The target is an HTH hxlR-type domain-containing protein.

Target sequence: MKKTVTGCSVEEAMHLLGGRWRLLIVSYLVDGPQRFNELRRLMPGISQRMLTLDLRALEEAGLIKRTVYPTVPVKVEYSLTEDGSRLEKVVAVVKEFGLWLKDRDAQAADARDSSPELVI

Starting antibody Fv, with VH and VL each numbered sequentially: VH: EVQLVESGGGLVQPGGSLRLSCAASGFTISDYEINWVRQAPGKGLEWVGQILPIDEDSTTHYAESVKGRFTISRDDSKNSLYLQMNSLKTEDTAVYYCARLDIPSPPSQDYWGQGTTVTVSS VL: DIVMTQTPLSLSVTPGQPASISCKSSQSLLPYLGRIFFNWVLQKPGQSPQRLIYEASNRDSGVPDRFSGSGSGTDFTLKISRVEAEDVGVYYCMQSSDVFTFGQGTKLEIK

Folding the sequences together gives this model.
Amino acid sequence: MKKTVTGCSVEEAMHLLGGRWRLLIVSYLVDGPQRFNELRRLMPGISQRMLTLDLRALEEAGLIKRTVYPTVPVKVEYSLTEDGSRLEKVVAVVKEFGLWLKDRDAQAADARDSSPELVI
Amino acid sequence: EVQLVESGGGLVQPGGSLRLSCAASGFTISDYEINWVRQAPGKGLEWVGQILPIDEDSTTHYAESVKGRFTISRDDSKNSLYLQMNSLKTEDTAVYYCARLDIPSPPSQDYWGQGTTVTVSS
Amino acid sequence: DIVMTQTPLSLSVTPGQPASISCKSSQSLLPYLGRIFFNWVLQKPGQSPQRLIYEASNRDSGVPDRFSGSGSGTDFTLKISRVEAEDVGVYYCMQSSDVFTFGQGTKLEIK
């Protein structure tokens, strides 16, 4: 993907992290390695094709890696690279904002539980 | 050049089992997503299941109509994959194809085998 | 599951006349990372299926330019500008976004 016309660092970051699923995938990988179907189950709205494309894009950017284990059958796991681990702080800030949003919306509803759960 | 050849079809009674084979030539089977598609007599195409490339953990998926009864496996040393069909029903009667569809976009084209016929009747 | 619904299911066409086949998906197939997960497949009599169109509008290698695909979201169309005898067979739409689902098929015959 080409760099943007603004040259803004936010725009540069969003070229890698844009879309519905990429940061969410990263957030699950912060908690440890995951297999393809494990990620799919964590994200019920993602299709097999979307997950394939996003994983390839993140790998191409050097943010995640595949580890092949020579077991029988062969096992493949996804995990953050050293560069990808820098996204942990980004995920934390996005989560904090997300929790604030859920709390704001819950306070507007008198029939619901007292606190939103942590959500990405 | 690129070829897929199915085999192992035949006549089987309801409740029985059958294993289909798909032999690949001209490419390394573990590098590609391979799908099983079936076609009942006089009917349209129905997706049965898939196995993803080794780089995607050789993940398998199945249609609801066969989940729990059919299992896809791959033998990389024989450049082949298999469809193990258990607890067969008369509605499983069909021609079974293995196919390399190269989704989301091709290099150039899809590849289908010639099909192998499975007949489930008493 | 994503359901694909084709109309018509049968089509009888005089050679040289146009043909049009519609396909509707139960869920929107919007582009994802520039890719569209919708295809057209043809099964000629006595043959295995073969893809004609990928990503809604791109012809596969060797497919004549009288075939054209269009559409987006939930509505897709395959057009044949001038039907020839070799075009007979059953045409299927296929989504490839979440595994695969085929439409019911449209049988094209020469009148």
């Amino acid at each position: 993907m080409k760099k943007t016309v603004t040259g803004c660092s936010v725009e540069e970051a969003m070229h890698l992290l844009g879309g519905r699923w990429r940061l969410l995938i990263v957030s699950y990988l912060v908690d440890g390695p995951q297999r393809f179907n494990e990620l799919r189950r964590l994200m019920p709205g993602i299709s097999q094709r979307m997950l394939t494309l996003d994983l390839r894009a993140l790998e191409e950017a050097g943010l995640i890696k595949r580890t092949v284990y020579p077991t029988v059958p062969v096992k493949v796991e996804y995990s953050l690279t050293e560069d990808g681990s820098r996204l942990e702080k980004v995920v934390a800030v996005v989560k904090e904002f997300g929790l604030w949003l859920k709390d704001r919306d819950a306070q507007a509803a008198d029939a619901r539980d007292s606190s939103p759960e942590l959500v990405i | 050049e690129v070829q897929l050849v199915e085999s192992g079809g035949g006549l089987v009674q309801p409740g029985g089992s059958l294993r289909l084979s798909c032999a690949a030539s001209g490419f390394t089977i573990s590098d590609y997503e391979i799908n099983w598609v079936r076609q009942a007599p006089g009917k349209g195409l129905e997706w049965v299941g898939q196995i993803l490339p080794i780089d995607e953990d050789s993940t398998t998926h199945y249609a609801e109509s066969v989940k729990g009864r059919f299992t896809i496996s791959r033998d990389d040393s024989k450049n082949s994959l298999y469809l193990q069909m258990n607890s067969l029903k008369t509605e499983d009667t069909a021609v079974y194809y293995c196919a390399r569809l190269d989704i989301p976009s091709p290099p150039s084209q899809d590849y289908w085998g010639q099909g192998t016929t499975v007949t489930v009747s008493s | 599951d994503i359901v694909m619904t084709q109309t018509p299911l049968s089509l009888s066409v005089t050679p040289g006349q146009p043909a049009s086949i519609s396909c509707k998906s139960s869920q929107s197939l919007l582009p994802y990372l520039g890719r569209i997960f919708f295809n057209w497949v043809l099964q000629k009599p006595g043959q295995s299926p073969q893809r004609l169109i990928y990503e809604a509008s791109n012809r596969d290698s060797g497919v004549p330019d009288r075939f054209s695909g269009s559409g987006s979201g939930t509505d897709f169309t395959l057009k044949i500008s001038r039907v020839e005898a070799e075009d007979v067979g059953v045409y299927y739409c296929m989504q490839s976004s979440d595994v695969f689902t085929f439409g019911q098929g449209t049988k094209l015959e020469i009148k």

Every structure and every effect on binding described here comes from computation, and none has been measured.

## Variant 1: VH 56

The starting design serves as the first template, and the substitution is VH glutamate 56 to tyrosine. In CDR-H2, the glutamate lies against target Phe36 and Thr52, hydrogen-bonds to Thr52 and forms a salt bridge with Arg56.

The change is predicted to impair binding severely, and no reliable bound structure emerges. A bulky, neutral ring probably fits this partly polar site poorly.

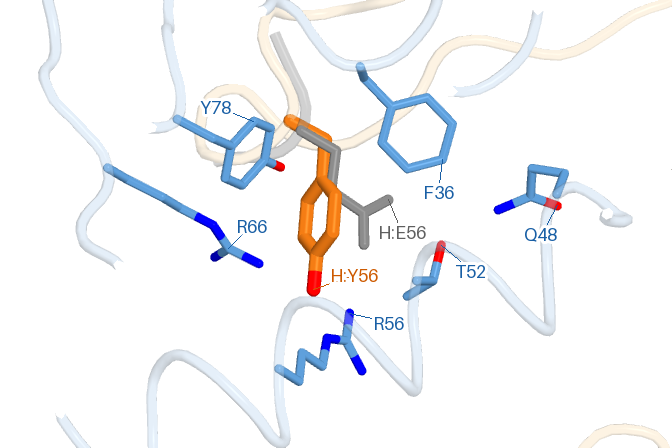
VH glutamate 56 (gray) to tyrosine (orange), overlaid on the template's pose, with target residues including Phe36, Thr52 and Arg56 in blue. Dashes in these pictures mark polar contacts in a single prediction; the discussion ignores those that don't recur across predictions.

## Variant 2: VL 32 and 37

Two CDR-L1 rings are replaced: VL tyrosine 32 to valine and phenylalanine 37 to serine. The tyrosine contacts target Trp21, Met50, Leu53 and Asp54, hydrogen-bonding to the last, while the phenylalanine covers Arg49 and Leu53.

The pair is predicted to be very harmful. The binding geometry becomes uncertain, but lost aromatic packing is a plausible cause.

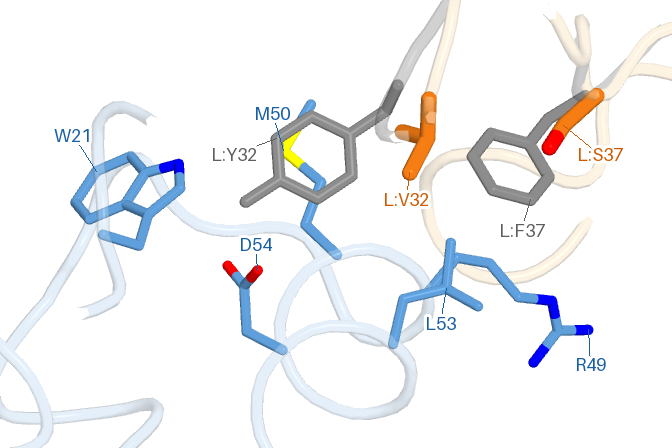
VL tyrosine 32 to valine and phenylalanine 37 to serine, in the template's pose beside target Trp21, Arg49 and Leu53.

## Variant 3: VL 33 and 97

VL leucine 33 to tryptophan accompanies VL serine 97 to glutamate. The leucine rests on target Leu53, and the serine, in CDR-L3, hydrogen-bonds through its backbone to Ser47 and Arg49.

Together they are predicted to impair binding greatly, leaving no dependable model of the complex. Either larger side chain might crowd the interface.

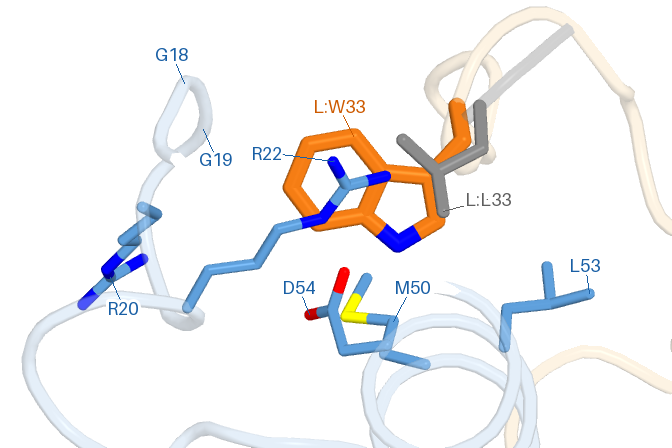
VL leucine 33 to tryptophan, in the template's pose near target Gly18, Gly19 and Leu53.

## Variant 4: VH 103

In CDR-H3, VH isoleucine 103 to leucine reshapes a side chain that leans on target Arg49.

The swap is predicted to be harmless but brings no gain, so the template stays. Leucine only grazes Arg49, suggesting that this packing is not decisive here.

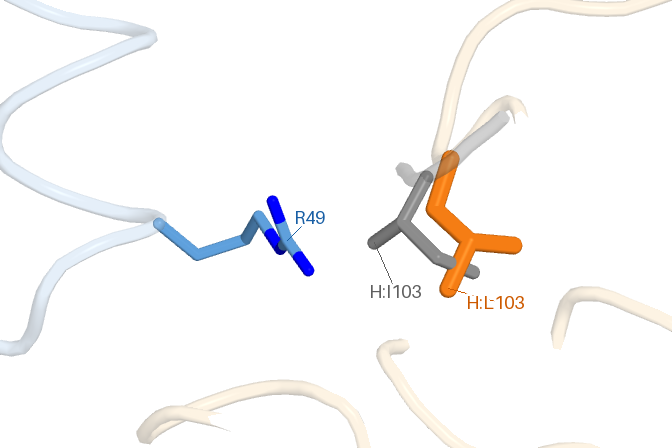
VH isoleucine 103 to leucine, beside target Arg49.

## Variant 5: VL 35

VL arginine 35 to tyrosine alters a CDR-L1 residue lying against target Leu53.

This is predicted to impair binding, and the tyrosine's contacts cannot be assigned. A flexible arginine may settle on this surface more easily than a rigid ring.

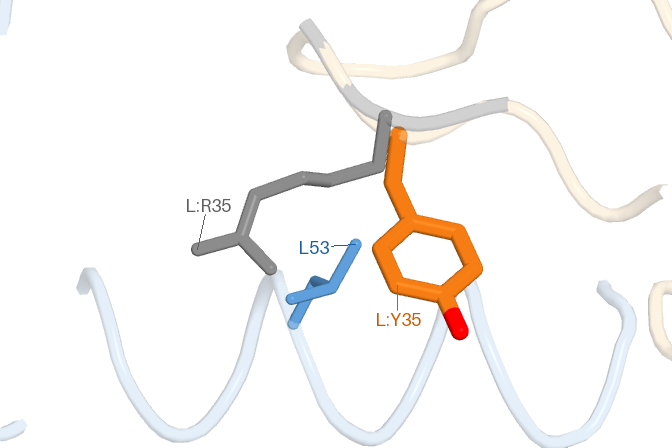
VL arginine 35 to tyrosine, in the template's pose next to target Leu53.

## Variant 6: VH 54 and VL 37

VH isoleucine 54 to leucine is paired with VL phenylalanine 37 to proline. The isoleucine touches target Val74, and the phenylalanine meets Arg49 and Leu53.

The combination is predicted to be harmful and yields no trustworthy pose. Proline removes the aromatic surface and may distort CDR-L1, though the leucine could also contribute.

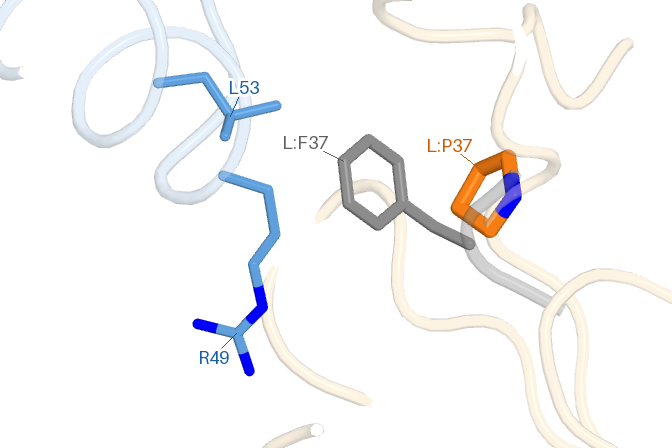
VL phenylalanine 37 to proline, in the template's pose with target Arg49 and Leu53.

## Variant 7: VL 32 and 97

Here the substitutions are VL tyrosine 32 to threonine and serine 97 to lysine. The tyrosine sits among target Trp21, Met50, Leu53 and Asp54, and the serine's backbone bonds to Ser47 and Arg49.

They are predicted to impair binding sharply, with no clear docking arrangement. Threonine may be too short to replace the ring, and lysine may be repelled by target Arg49.

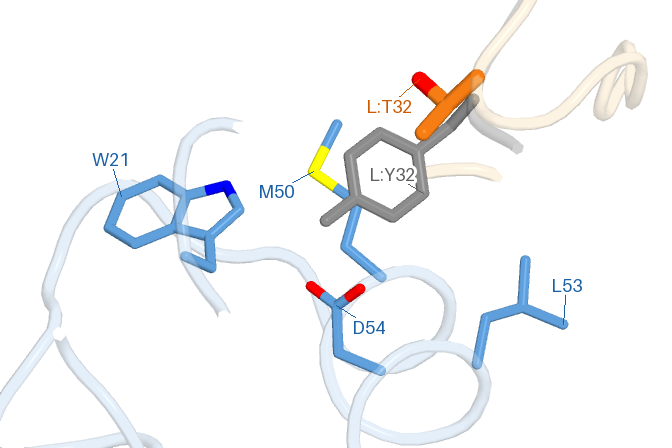
VL tyrosine 32 to threonine, in the template's pose among target Trp21, Met50, Leu53 and Asp54.

## Variant 8: VL 96

VL serine 96 to proline changes a CDR-L3 residue whose backbone hydrogen-bonds to target Arg49.

Proline is predicted to improve binding, and this variant becomes the template. The backbone bond survives, so the ring may help by holding the loop in a suitable shape.

Contacts also shift in CDR-H2. VH Asp55 reaches target Val76, and VH Leu52 leaves target Phe36. VH Glu56 trades its salt bridge with target Arg56 for a hydrogen bond to Gln48, while VH Asp57 moves a hydrogen bond from the backbone of target Val76 to that of Phe36.

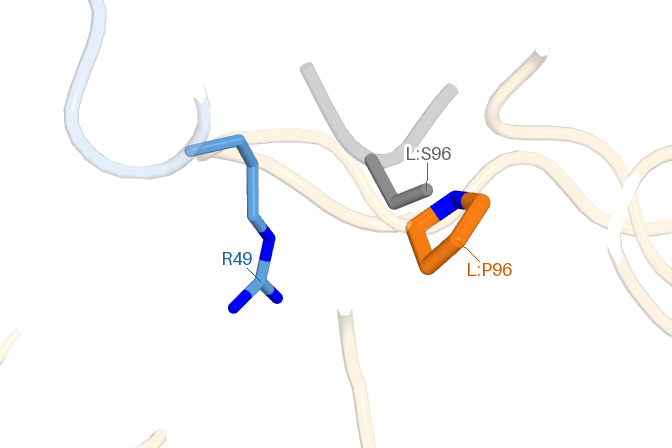
VL serine 96 to proline, beside target Arg49.

## Variant 9: VH 33 and VL 100

VH glutamate 33 to isoleucine, in CDR-H1, joins VL phenylalanine 100 to histidine, in CDR-L3. Both original residues engage target Arg49, the glutamate by a salt bridge and the phenylalanine by packing.

This pairing is predicted to be very harmful. Isoleucine merely brushes target Gln48, histidine hardly reaches Arg49, and VH Asp57 loses its packing against target Arg35. The weakened hold on Arg49 is the likely cost.

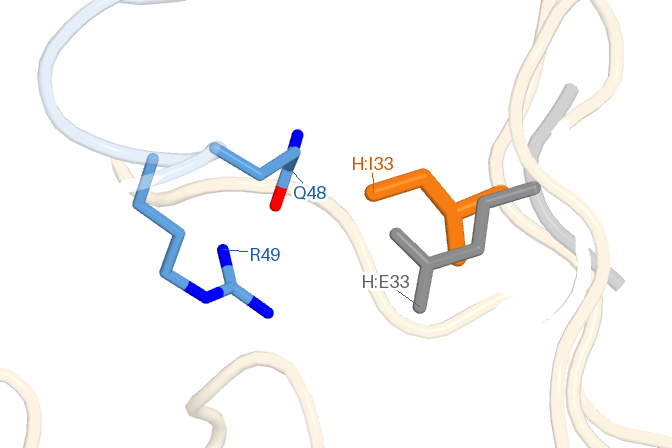
VH glutamate 33 to isoleucine, near target Gln48 and Arg49.

## Variant 10: VL 97 and 100

VL serine 97 to aspartate comes with VL phenylalanine 100 to tryptophan. In the current template, the serine only skims target Arg49, while the phenylalanine presses against it.

The two are predicted to be helpful, and both enter the template. Aspartate hydrogen-bonds to target Ser47 and the Arg49 backbone and packs against Arg49, whereas tryptophan makes no lasting target contact. VH Ile103 gains contact with target Thr52 and Leu53, as does VL Pro96 with Arg49. A short acid plausibly suits this basic patch, but its share cannot be separated from tryptophan's.

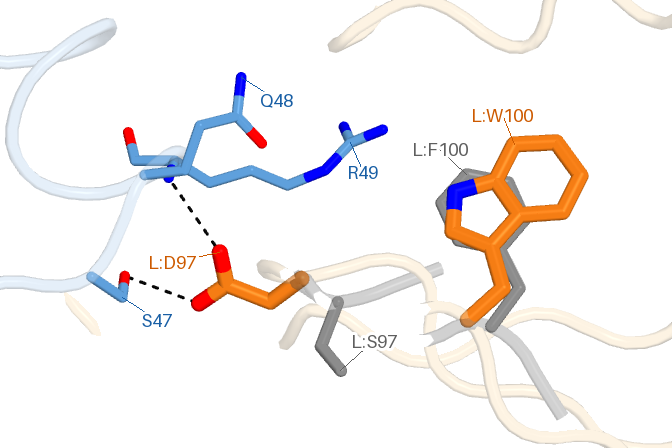
VL serine 97 to aspartate and phenylalanine 100 to tryptophan, with target Ser47, Gln48 and Arg49.

## Variant 11: VH 33 and VL 98

VH glutamate 33 to tyrosine is combined with VL aspartate 98 to histidine. The glutamate now just brushes target Gln48 and Arg49. The CDR-L3 aspartate forms a salt bridge with target Arg40, touches Ser47 and hydrogen-bonds to the Gln48 backbone.

These changes are predicted to impair binding strongly. Tyrosine hydrogen-bonds to target Gln48 and Thr52, but histidine has only faint contact with Gln48 and Arg49. VL Asp97 exchanges its hydrogen bonds for a salt bridge with target Arg49, and VH Glu56 gains packing on target Thr52. Disruption of the CDR-L3 network probably outweighs the gains.

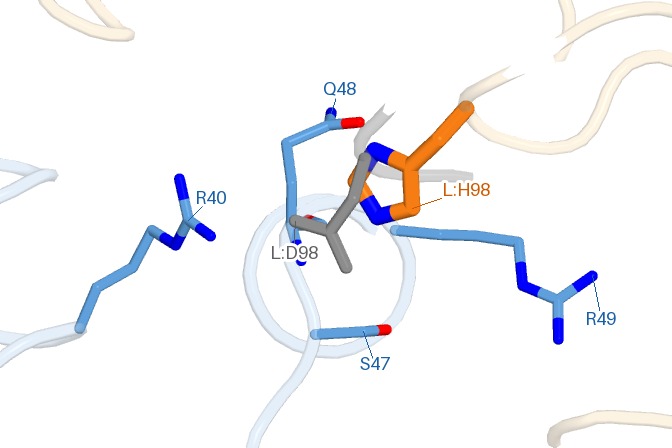
VL aspartate 98 to histidine, near target Arg40, Ser47, Gln48 and Arg49.

## Variant 12: VL 32

VL tyrosine 32 to alanine is made alone. In this template, the tyrosine nestles against target Trp21, Met50 and Asp54 and hydrogen-bonds to Asp54.

Alanine is predicted to be highly harmful, and the antibody cannot be placed reliably. The result isolates this position's importance, presumably because a methyl group replaces neither the ring nor its hydroxyl.

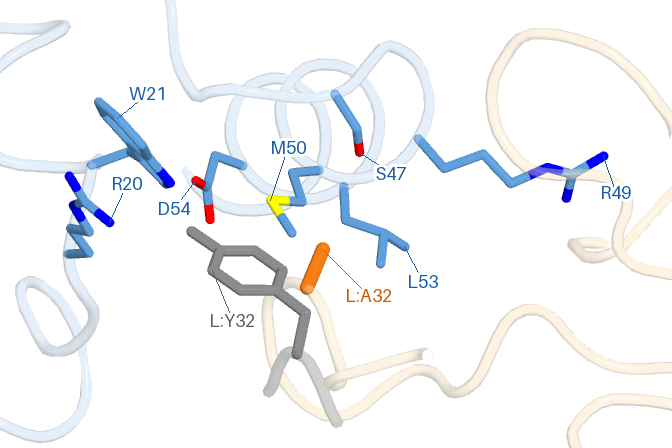
VL tyrosine 32 to alanine, in the template's pose near target Trp21, Met50 and Asp54.

## Variant 13: VL 32 and 98

VL tyrosine 32 to phenylalanine is coupled with VL aspartate 98 to lysine. The original residues supply the hydrogen bond to target Asp54 and the salt bridge to Arg40, respectively.

The pair is predicted to impair binding severely, and its contacts are unresolved. The missing hydroxyl, a positive charge facing Arg40, or both could be responsible.

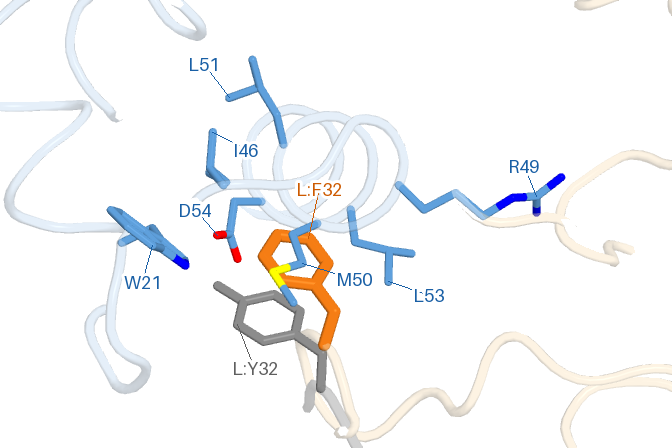
VL tyrosine 32 to phenylalanine, in the template's pose beside target Trp21, Met50 and Asp54.

## Variant 14: VL 32 and 98

The same partners of target Asp54 and Arg40 change differently: VL tyrosine 32 to tryptophan and aspartate 98 to leucine.

This too is predicted to be very harmful, without a convincing bound structure. Tryptophan may be too large for the site, and leucine cannot form a salt bridge.

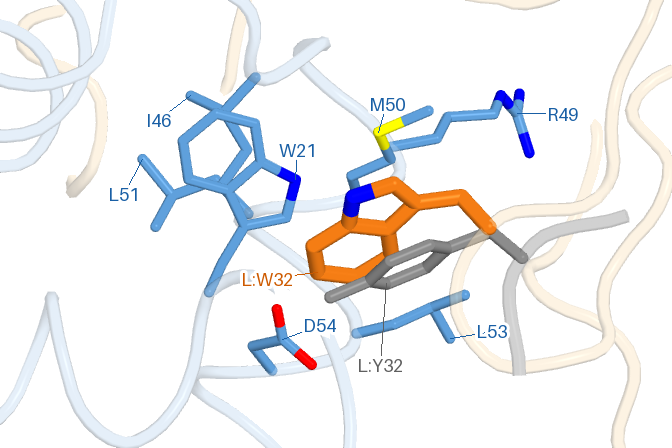
VL tyrosine 32 to tryptophan, in the template's pose with target Trp21, Met50 and Asp54.

## Variant 15: VH 57 and 102

VH aspartate 57 to lysine accompanies VH aspartate 102 to asparagine. The first aspartate lies against target Arg35 and Asn37, pairing with the arginine's charge and hydrogen-bonding to the Asn37 backbone. The second, in CDR-H3, scarcely meets target Arg49.

The substitutions are predicted to impair binding greatly. No firm pose is available, though repulsion between lysine and Arg35 is a reasonable explanation.

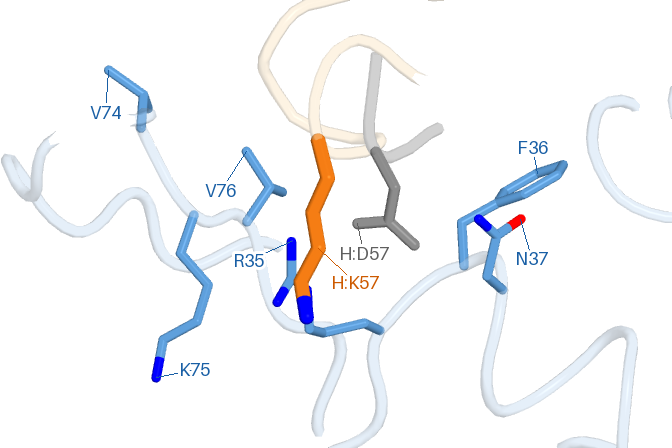
VH aspartate 57 to lysine, in the template's pose near target Arg35, Phe36 and Asn37.

## Variant 16: VH 55 and VL 33

VH aspartate 55 to glycine is paired with VL leucine 33 to methionine. The CDR-H2 aspartate makes a salt bridge with target Arg66 and bonds through its backbone to Tyr78. The CDR-L1 leucine now lightly contacts target Gly18, Gly19, Arg22, Leu53 and Asp54.

Together they are predicted to improve binding, and both pass into the template. Glycine keeps the Tyr78 bond without the salt bridge, methionine settles against Gly18 and Gly19, and VL Asp98 loses its packing on target Ser47. Flexible methionine may follow the target's backbone more closely, or glycine may relax CDR-H2; neither is tested alone.

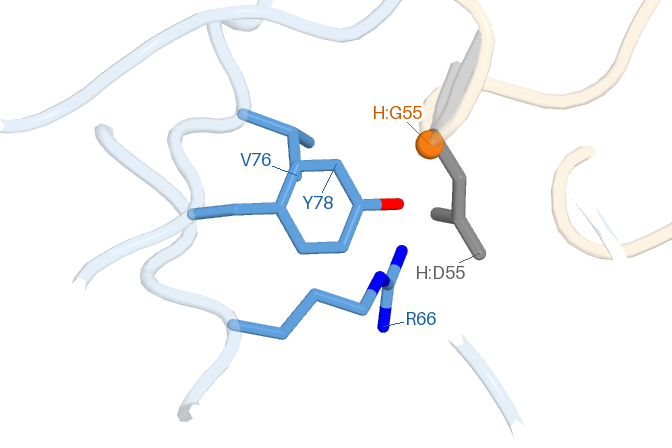
VH aspartate 55 to glycine, with target Arg66, Val76 and Tyr78.

## Variant 17: VH 103 and VL 32

VH isoleucine 103 to glutamine joins VL tyrosine 32 to threonine. The isoleucine now spans target Arg49, Thr52, Leu53 and Arg56, while the tyrosine engages Trp21, Met50 and Asp54.

The combination is predicted to be very harmful and leaves the pose uncertain. Losing the tyrosine could suffice, as alanine suggests, so glutamine's effect is unknown.

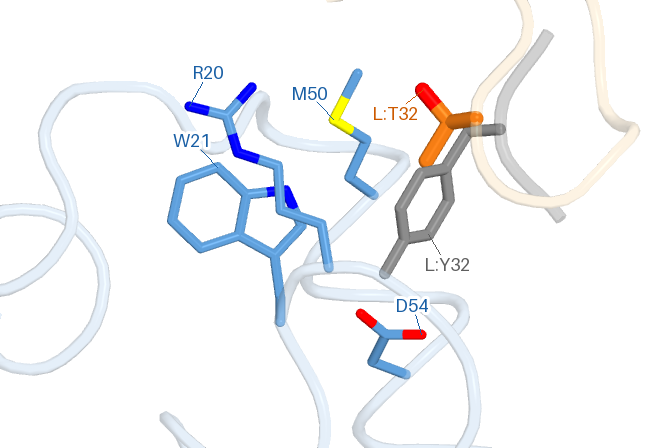
VL tyrosine 32 to threonine, in the template's pose near target Arg20, Trp21, Met50 and Asp54.

## What the predictions favor

Variant 16 is the best design overall and is predicted to bind far better than the start. It carries VH Gly55 and VL Met33, Pro96, Asp97 and Trp100.

Final sequence: VH: EVQLVESGGGLVQPGGSLRLSCAASGFTISDYEINWVRQAPGKGLEWVGQILPIGEDSTTHYAESVKGRFTISRDDSKNSLYLQMNSLKTEDTAVYYCARLDIPSPPSQDYWGQGTTVTVSS VL: DIVMTQTPLSLSVTPGQPASISCKSSQSLLPYMGRIFFNWVLQKPGQSPQRLIYEASNRDSGVPDRFSGSGSGTDFTLKISRVEAEDVGVYYCMQPDDVWTFGQGTKLEIK

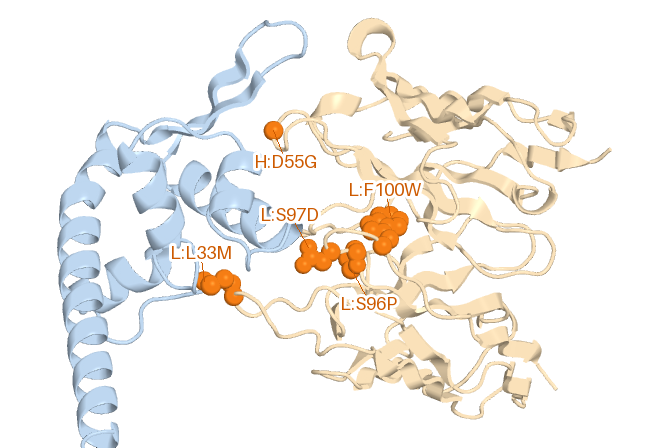
The final complex, with the target pale blue, the binder pale orange and side chains that differ from the start as orange spheres.

The predictions favor a binder that surrounds the target's helical stretch from Gln48 to Arg56. VL Tyr32 offers a ring to target Trp21 and Met50 and a hydrogen bond to Asp54, and every variant replacing it fares far worse. Aromatic VL Phe37 and aliphatic VH Ile103 cover target Arg49 and Leu53, with VL Arg35 also resting on Leu53 and VL Pro96 holding Arg49.

Around this core, the models favor acids: VL Asp97 at target Ser47 and Arg49, VL Asp98 at target Arg40, VH Asp57 at target Arg35, and VH Glu56 at target Gln48 and Thr52. The salt bridge to target Arg66 appears dispensable, at least when VH Gly55 comes with a flexible VL Met33 beside target Gly18 and Gly19.

The predictions argue against shrinking VL Tyr32 or placing tyrosine at VH 56 or VL 35. Less certainly, since the evidence comes from paired substitutions, they also disfavor removing the VL Phe37 ring, giving up the acids at VH 33 or VL 98, and setting lysine opposite the target's arginines.